The target is the Glyoxalase/Bleomycin resistance protein/Dioxygenase superfamily protein from Piscibacillus halophilus.

Target sequence: MSEKFIERIDAVFLPVNDLEKSLQWYQETFNFEIVWRNERMVGLLIVPNVGFHLVEVPDWKPDNRYTPINFAVKNADDVREILINQGVKVSEWRQGQPKRFDFWDLSGNAISLIEL

Starting minibinder: GEEEAREILRELAELKAEGRRVFEELAAKDPSPEVKKRKKKFLVYAMNLREFLRGEIPAKKFAEIVGGSDRSPRDVLEEVKELLEEAKRLLAAQ

A model of the two together, with the target as the first chain:
Amino acid sequence: MSEKFIERIDAVFLPVNDLEKSLQWYQETFNFEIVWRNERMVGLLIVPNVGFHLVEVPDWKPDNRYTPINFAVKNADDVREILINQGVKVSEWRQGQPKRFDFWDLSGNAISLIEL
Amino acid sequence: GEEEAREILRELAELKAEGRRVFEELAAKDPSPEVKKRKKKFLVYAMNLREFLRGEIPAKKFAEIVGGSDRSPRDVLEEVKELLEEAKRLLAAQ
Repeated sequence: MSEKFIERIDAVFLPVNDLEKSLQWYQETFNFEIVWRNERMVGLLIVPNVGFHLVEVPDWKPDNRYTPINFAVKNADDVREILINQGVKVSEWRQGQPKRFDFWDLSGNAISLIEL
Repeated sequence: GEEEAREILRELAELKAEGRRVFEELAAKDPSPEVKKRKKKFLVYAMNLREFLRGEIPAKKFAEIVGGSDRSPRDVLEEVKELLEEAKRLLAAQ
């Protein structure tokens, strides 16, 4: 039997069109910790060992036919209210279970937020 | 103990329901950054107090969010009450 040797998905790399503004936005909105940066990238942690990295791509235009990134929370109603209060664009609740809605960042990337 | 945690959770549910109504009306009449910050603090403290009392987040994370390891759940509940009372005073002044 082959051993499993992939430990985890280490990080997601998300293109943004303005690195400094997007960094500020993600920090203000989600309080992500900065762990490294360079001229075109910023490494953020969602939680220990789960990276969410921003990559500057000028004129980035996301294709949001799918939302390949899901943020998992314990209380989607509360989080949705917090996002709305901060002026974040959010969708209506999506049909079905688990409870889920989408939000859009400063670059227009759509990310899903689901309730565990 | 456990009985006090249940009592705080019940009180918190009532505060959250009233706070939703009060802050919604206040924000509609005064969409200033200051009102948005007060509403955010209310929502974040209420959410994390509930999660802590339900055993869903550790004490260290709770303390970081509410600004101190010396704050009991009752202390945080009282601050949530104070945030709501100030919002009610601001709304009445509209």

All structures and binding effects here are predicted by computer rather than measured at the bench.

Round 1 puts isoleucine in place of Met47, in the binder's second helix, and predicted affinity is lower. Neither version can be placed reliably on the target, so contacts offer no explanation. The starting design remains the template, the best design so far.

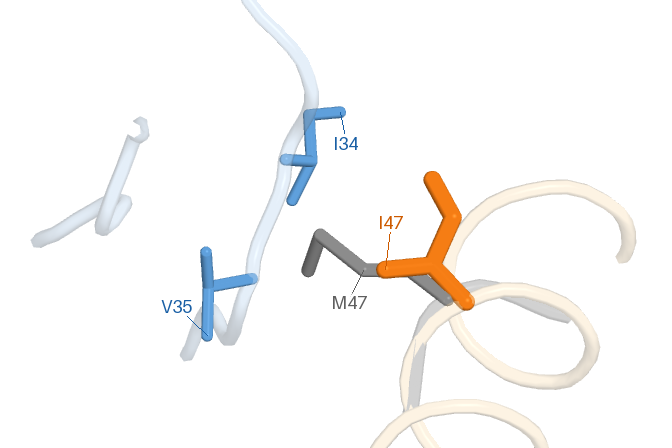
Isoleucine (orange) in place of Met47 (gray), with target Ile34 and Val35 in blue and the old binder overlaid on the new pose. Only one of the repeated predictions is pictured each time, with dashes for its possible hydrogen bonds; the text counts only contacts that most of the models share.

In round 2, arginine in place of Lys40, in the same helix, is predicted to strengthen binding. The previously uncertain complex now has a defined arrangement: Arg40 hydrogen-bonds to the backbone of target Glu28 and Thr29, and both bonds to and rests against target Gln86. Its branched guanidinium group probably helps by reaching several acceptors at once. This becomes the template.

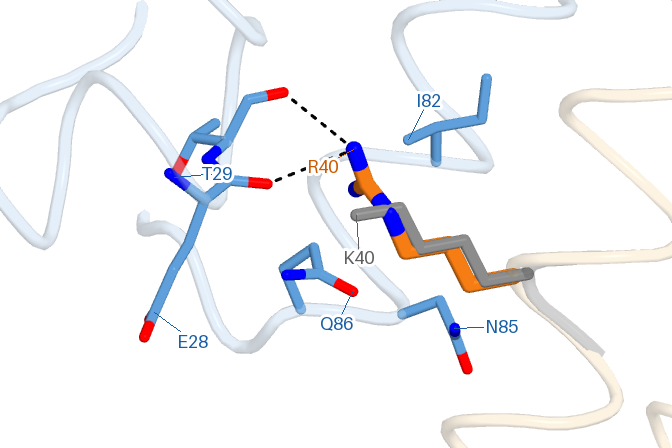
Arginine in place of Lys40, with target Glu28, Thr29 and Gln86.

Round 3 combines asparagine in place of Lys16 (first helix) with leucine in place of Lys39 (second helix), and predicted affinity drops. In the template, Lys16 forms a salt bridge with target Asp78 and Lys39 lies against target Asn85. The variant has no dependable placement, and neither mutation can be blamed individually. Both are discarded.

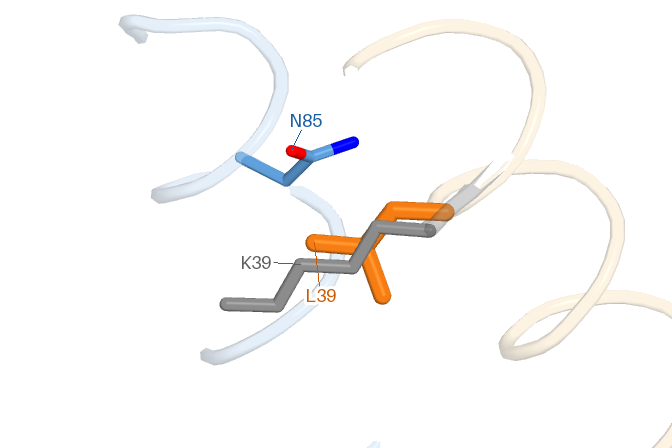
Leucine in place of Lys39, with target Asn85.

Round 4 tries tyrosine in place of Lys39 and methionine in place of Val44, a second-helix pair predicted to strengthen binding. Tyr39 keeps the contact with target Asn85 and adds packing and a hydrogen bond with target Glu81. Met44 touches target Ile82, as valine did. Binder Arg20 loses its salt bridge to target Asp78, yet the pair wins overall and joins the template.

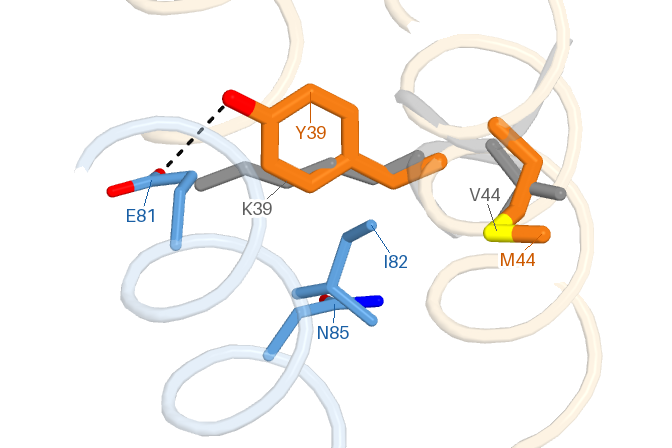
Tyrosine in place of Lys39 and methionine in place of Val44, with target Glu81, Ile82 and Asn85.

With serine in place of Lys36 in round 5, predicted affinity is far lower. This second-helix lysine makes a backbone hydrogen bond with target Asn85, whereas the serine variant cannot be docked with confidence. A backbone bond does not readily explain a side-chain preference, though serine's weaker tendency to form helices may contribute. Lys36 stays.

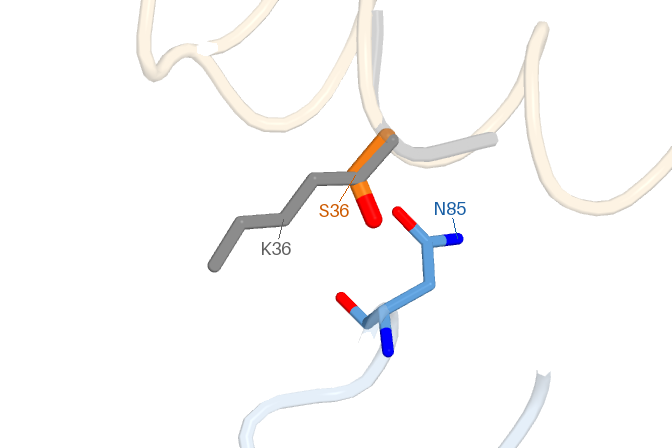
Serine in place of Lys36, overlaid on the earlier pose, with target Asn85.

Round 6 puts lysine back in place of Arg40, which is predicted to weaken binding. On the target, lysine still bonds to the Glu28 backbone and touches Gln86, but the hydrogen bonds to Thr29 and Gln86 are gone. That supports the idea that arginine's wider network matters, and the template keeps it.

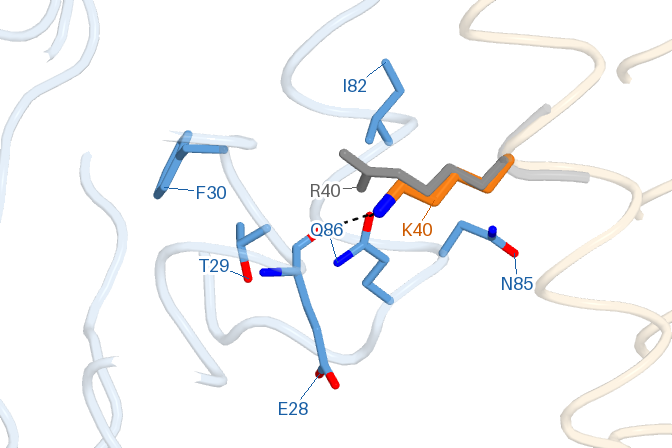
Lysine in place of Arg40, with target Glu28, Thr29 and Gln86.

Arginine in place of Leu43, in round 7, lowers predicted affinity sharply. From the second helix, leucine nestles against target Glu81 and Ile82; with arginine, no reliable binding mode emerges. The spot seems to need nonpolar packing despite the nearby acid, so leucine is retained.

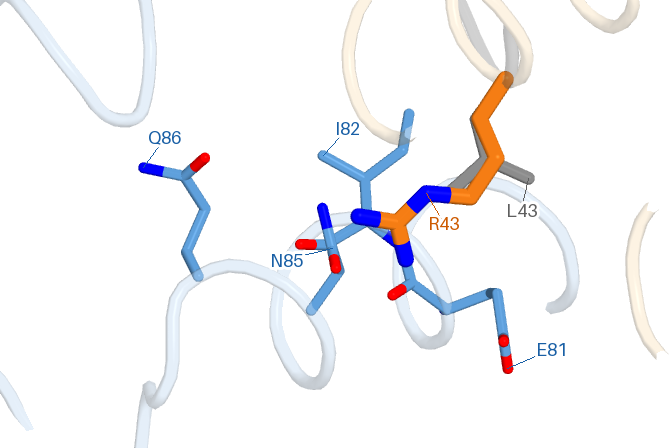
Arginine in place of Leu43, overlaid on the earlier pose, with target Glu81 and Ile82.

Round 8 tests phenylalanine in place of Tyr45 in the second helix, and predicted affinity is essentially unchanged. Neither ring engages the target consistently. Elsewhere, binder Arg40 gains packing with target Thr29, and binder Arg50 and Glu51 gain hydrogen bonds to target Asn75. These bring no net benefit, and the mutation is not kept.

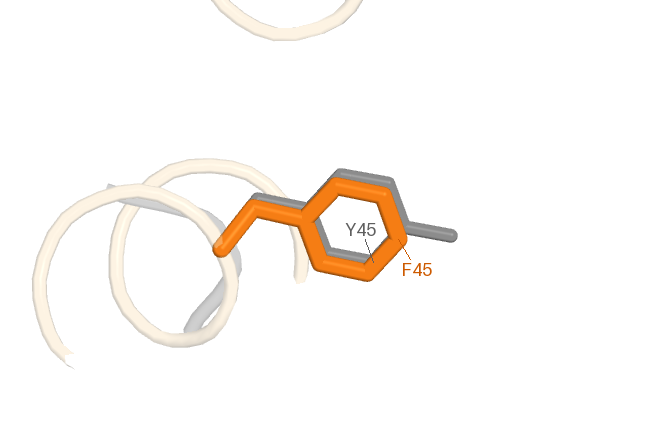
Phenylalanine in place of Tyr45, with no target residue near enough to draw.

In round 9, predicted affinity is higher with lysine in place of Glu24, in the first helix. Neither residue holds a persistent contact with the target, so no direct interaction explains this. Reversing the charge may suit the acidic surface around target Asp78 and Glu81. Lys24 is carried forward.

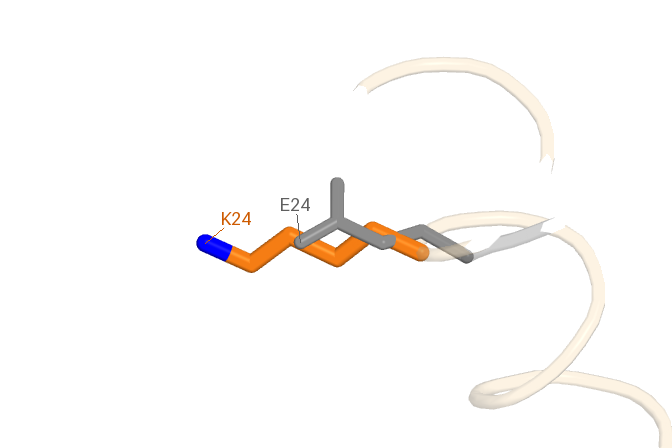
Lysine in place of Glu24, with no target residue within drawing range.

Round 10 brings histidine in place of Leu43 and is predicted to weaken binding greatly. Leucine's fit against target Glu81 and Ile82 gives way to an uncertain complex. A polar ring appears to suit this patch poorly, as arginine does, and the template stands.

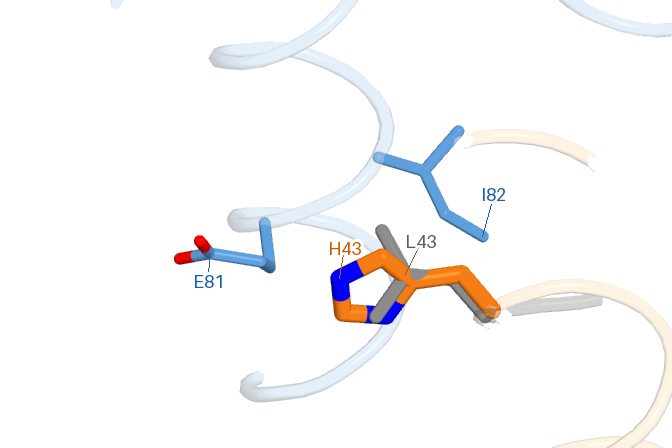
Histidine in place of Leu43, overlaid on the earlier pose, with target Glu81 and Ile82.

For round 11, lysine returns in place of Tyr39, and predicted affinity falls. Lysine still meets target Asn85 but lacks the packing and hydrogen bond with target Glu81. Because binder Met44 is still present, this isolates a contribution from tyrosine, plausibly through its ring and hydroxyl. Tyr39 stays.

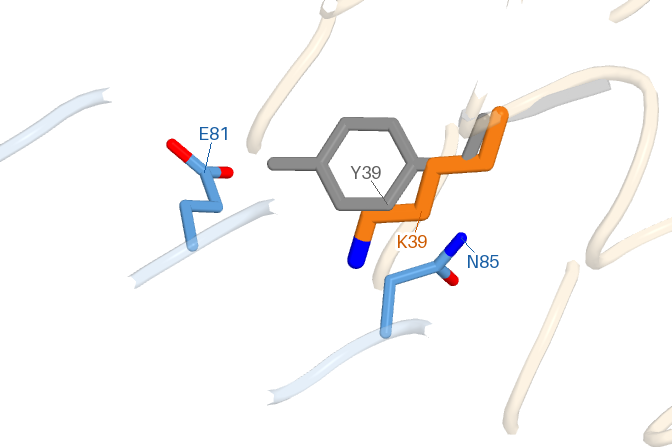
Lysine in place of Tyr39, with target Glu81 and Asn85.

Round 12 repeats lysine in place of Arg40, now with binder Lys24 present, and predicted affinity is again lower. The same hydrogen bonds to target Thr29 and Gln86 disappear, while the one to target Glu28 survives. Arginine is preferred in both backgrounds and remains.

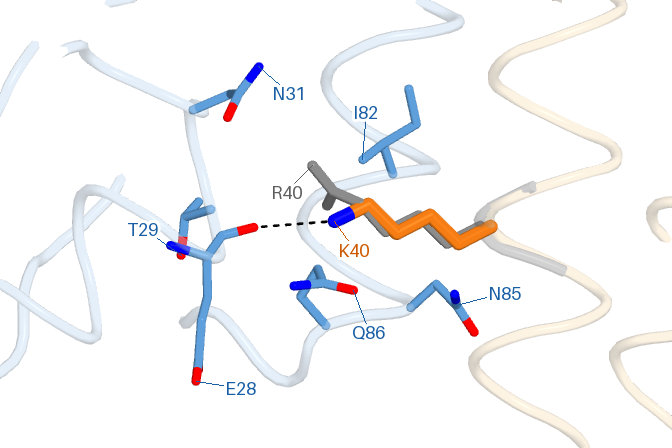
Lysine in place of Arg40, with target Glu28, Thr29, Asn31 and Gln86.

In round 13, arginine in place of Met47 is predicted to weaken binding severely. Methionine lies across target Asn75, Asp78 and Ile82, while the variant's position on the target is unresolved. Given the isoleucine result too, a flexible, unbranched, nonpolar chain may be what fits here. The template keeps methionine.

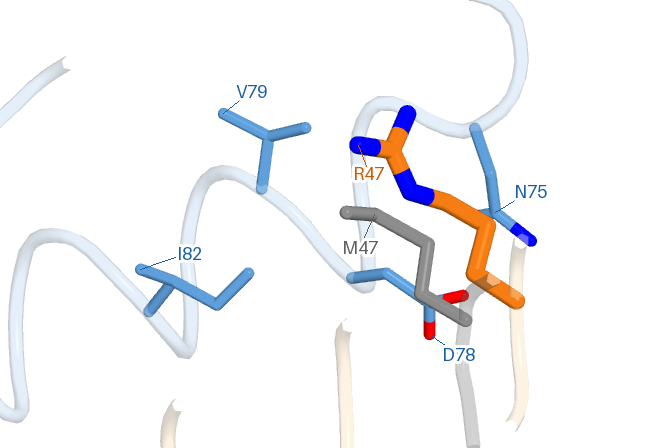
Arginine in place of Met47, with target Asn75, Asp78, Val79 and Ile82.

Round 14 puts alanine in place of Ile65, in the third helix, and predicted affinity rises. Neither side chain has a lasting target contact, and binder Glu56 actually loses its packing against target Lys74. The contacts leave the gain unexplained, although the binder's helices might settle differently around a smaller residue. Ala65 enters the template.

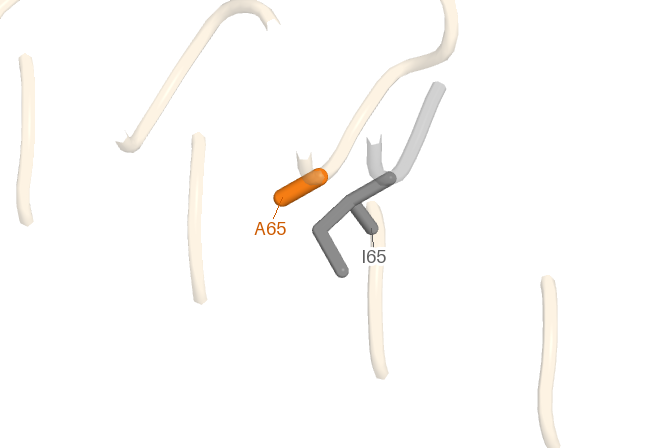
Alanine in place of Ile65, with no target residue close enough to show.

Tyrosine in place of Glu56, in a binder loop, gives lower predicted affinity in round 15. Glutamate only grazes target Lys74, whereas tyrosine makes fuller contact. Perhaps losing a negative charge near that lysine costs more than the ring provides. The mutation is dropped.

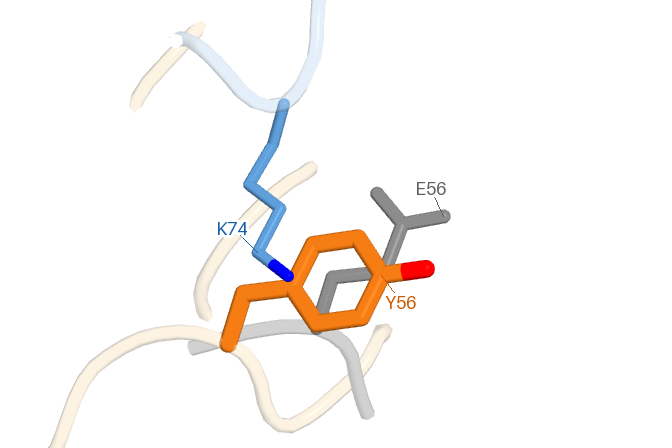
Tyrosine in place of Glu56, with target Lys74.

Round 16 tries leucine in place of Lys16, and predicted affinity is much lower. The lysine's salt bridge to target Asp78 goes, and leucine finds no stable partner on the target. Binder Arg50 picks up a bridge to Asp78, evidently without compensating. A greasy side chain may be ill suited to this charged neighborhood, and the template is unchanged.

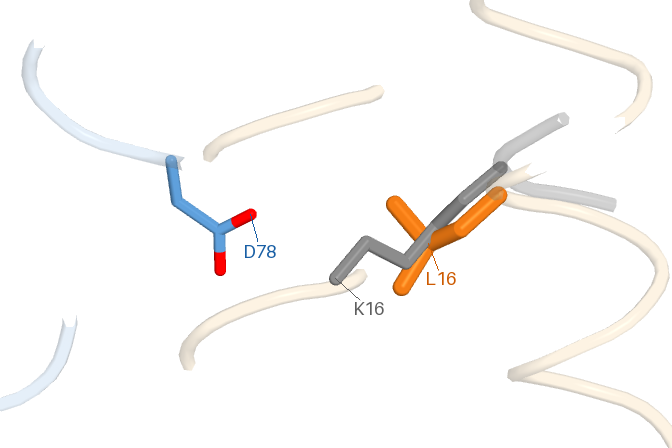
Leucine in place of Lys16, with target Asp78.

In round 17, isoleucine in place of Leu43 is predicted to weaken binding. It keeps contact with target Glu81 and Ile82 and adds target Asp78, but binder Met47 no longer reaches Ile82. Branching nearer the backbone may disturb that neighbor, suggesting that shape matters alongside nonpolar character. Leu43 is kept.

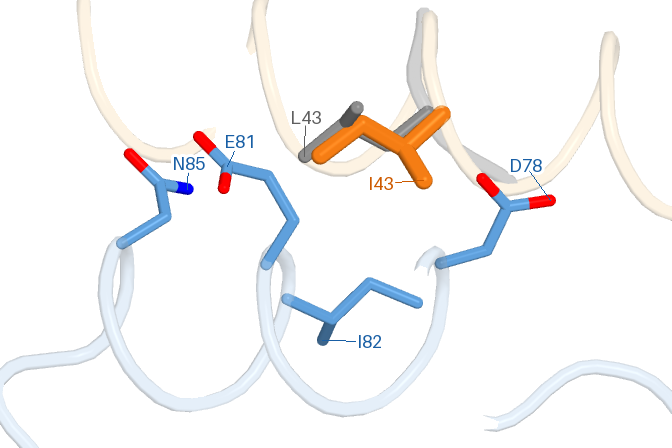
Isoleucine in place of Leu43, with target Asp78, Glu81, Ile82 and Asn85.

Round 18 puts aspartate in place of Lys16, and predicted affinity is higher. Locally this looks unfavorable, since a salt bridge to target Asp78 becomes a close pair of negative charges. However, binder Arg20 and Arg50 now bridge to Asp78, and binder Lys24 bridges to target Glu81. Aspartate may help organize these basic residues; simply removing lysine is not enough, as leucine shows. Asp16 is adopted.

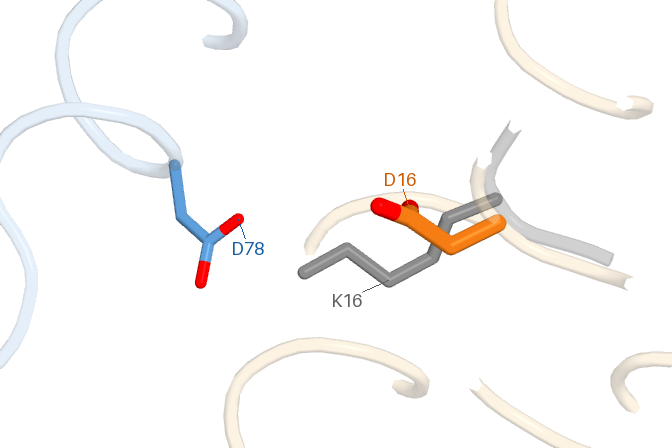
Aspartate in place of Lys16, with target Asp78.

With tryptophan in place of Glu51, in the second helix, round 19 is predicted to weaken binding. Both side chains lean on target Lys74, so the bulky ring finds no new partner and probably sacrifices some charge attraction. Glu51 stays.

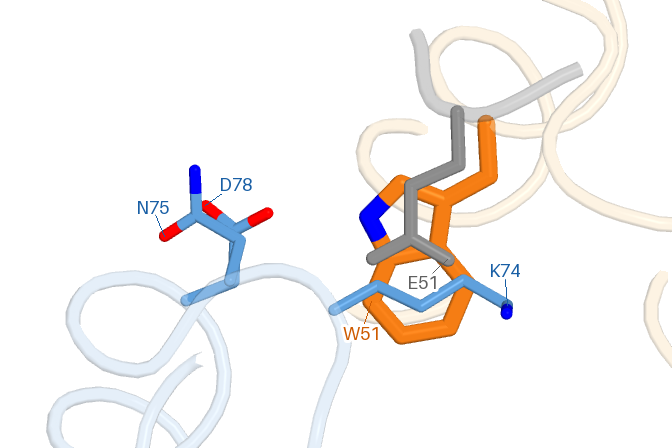
Tryptophan in place of Glu51, with target Lys74, Asn75 and Asp78.

The best design overall is the template from round 18, carrying Asp16, Lys24, Tyr39, Arg40, Met44 and Ala65. Its predicted affinity is far higher than the starting design's, and its interface is modelled with confidence.

Final sequence: GEEEAREILRELAELDAEGRRVFKELAAKDPSPEVKKRYRKFLMYAMNLREFLRGEIPAKKFAEAVGGSDRSPRDVLEEVKELLEEAKRLLAAQ

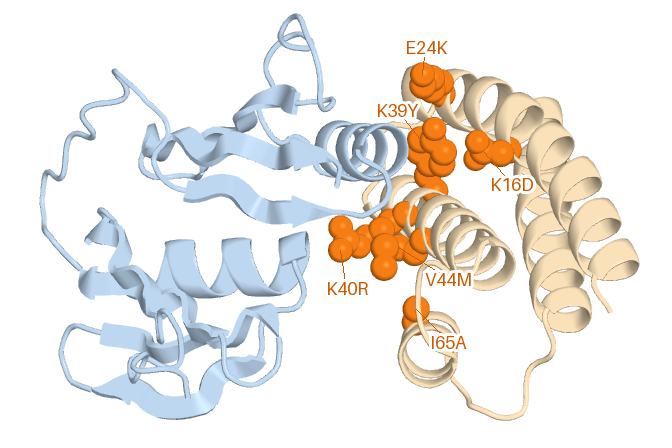
The final complex, with the target pale blue, the binder pale orange and side chains that differ from the start as orange spheres.

For this target, the predictions favor a binder whose second helix covers target Ile82 with nonpolar side chains: leucine at 43, methionine at 47 and methionine at 44, though the last is never tested alone. Beside that patch, they favor tyrosine at 39 against target Glu81 and Asn85, arginine at 40 bonding to the target's Thr29 backbone and Gln86, and retaining Lys36, with its backbone hydrogen bond to target Asn85.

Around the edge, they favor a complementary charge network. Binder Arg20 and Arg50 pair with target Asp78 and binder Lys24 with target Glu81, an arrangement that appears with aspartate at 16, while binder Glu51 and Ile57 rest against target Lys74. Alanine at 65 also helps, with no clear contact to explain it.

The predicted liabilities on the binder are arginine, histidine or isoleucine at 43, arginine or isoleucine at 47, lysine at 39 or 40, serine at 36, leucine at 16, and large aromatics in place of Glu51 or Glu56.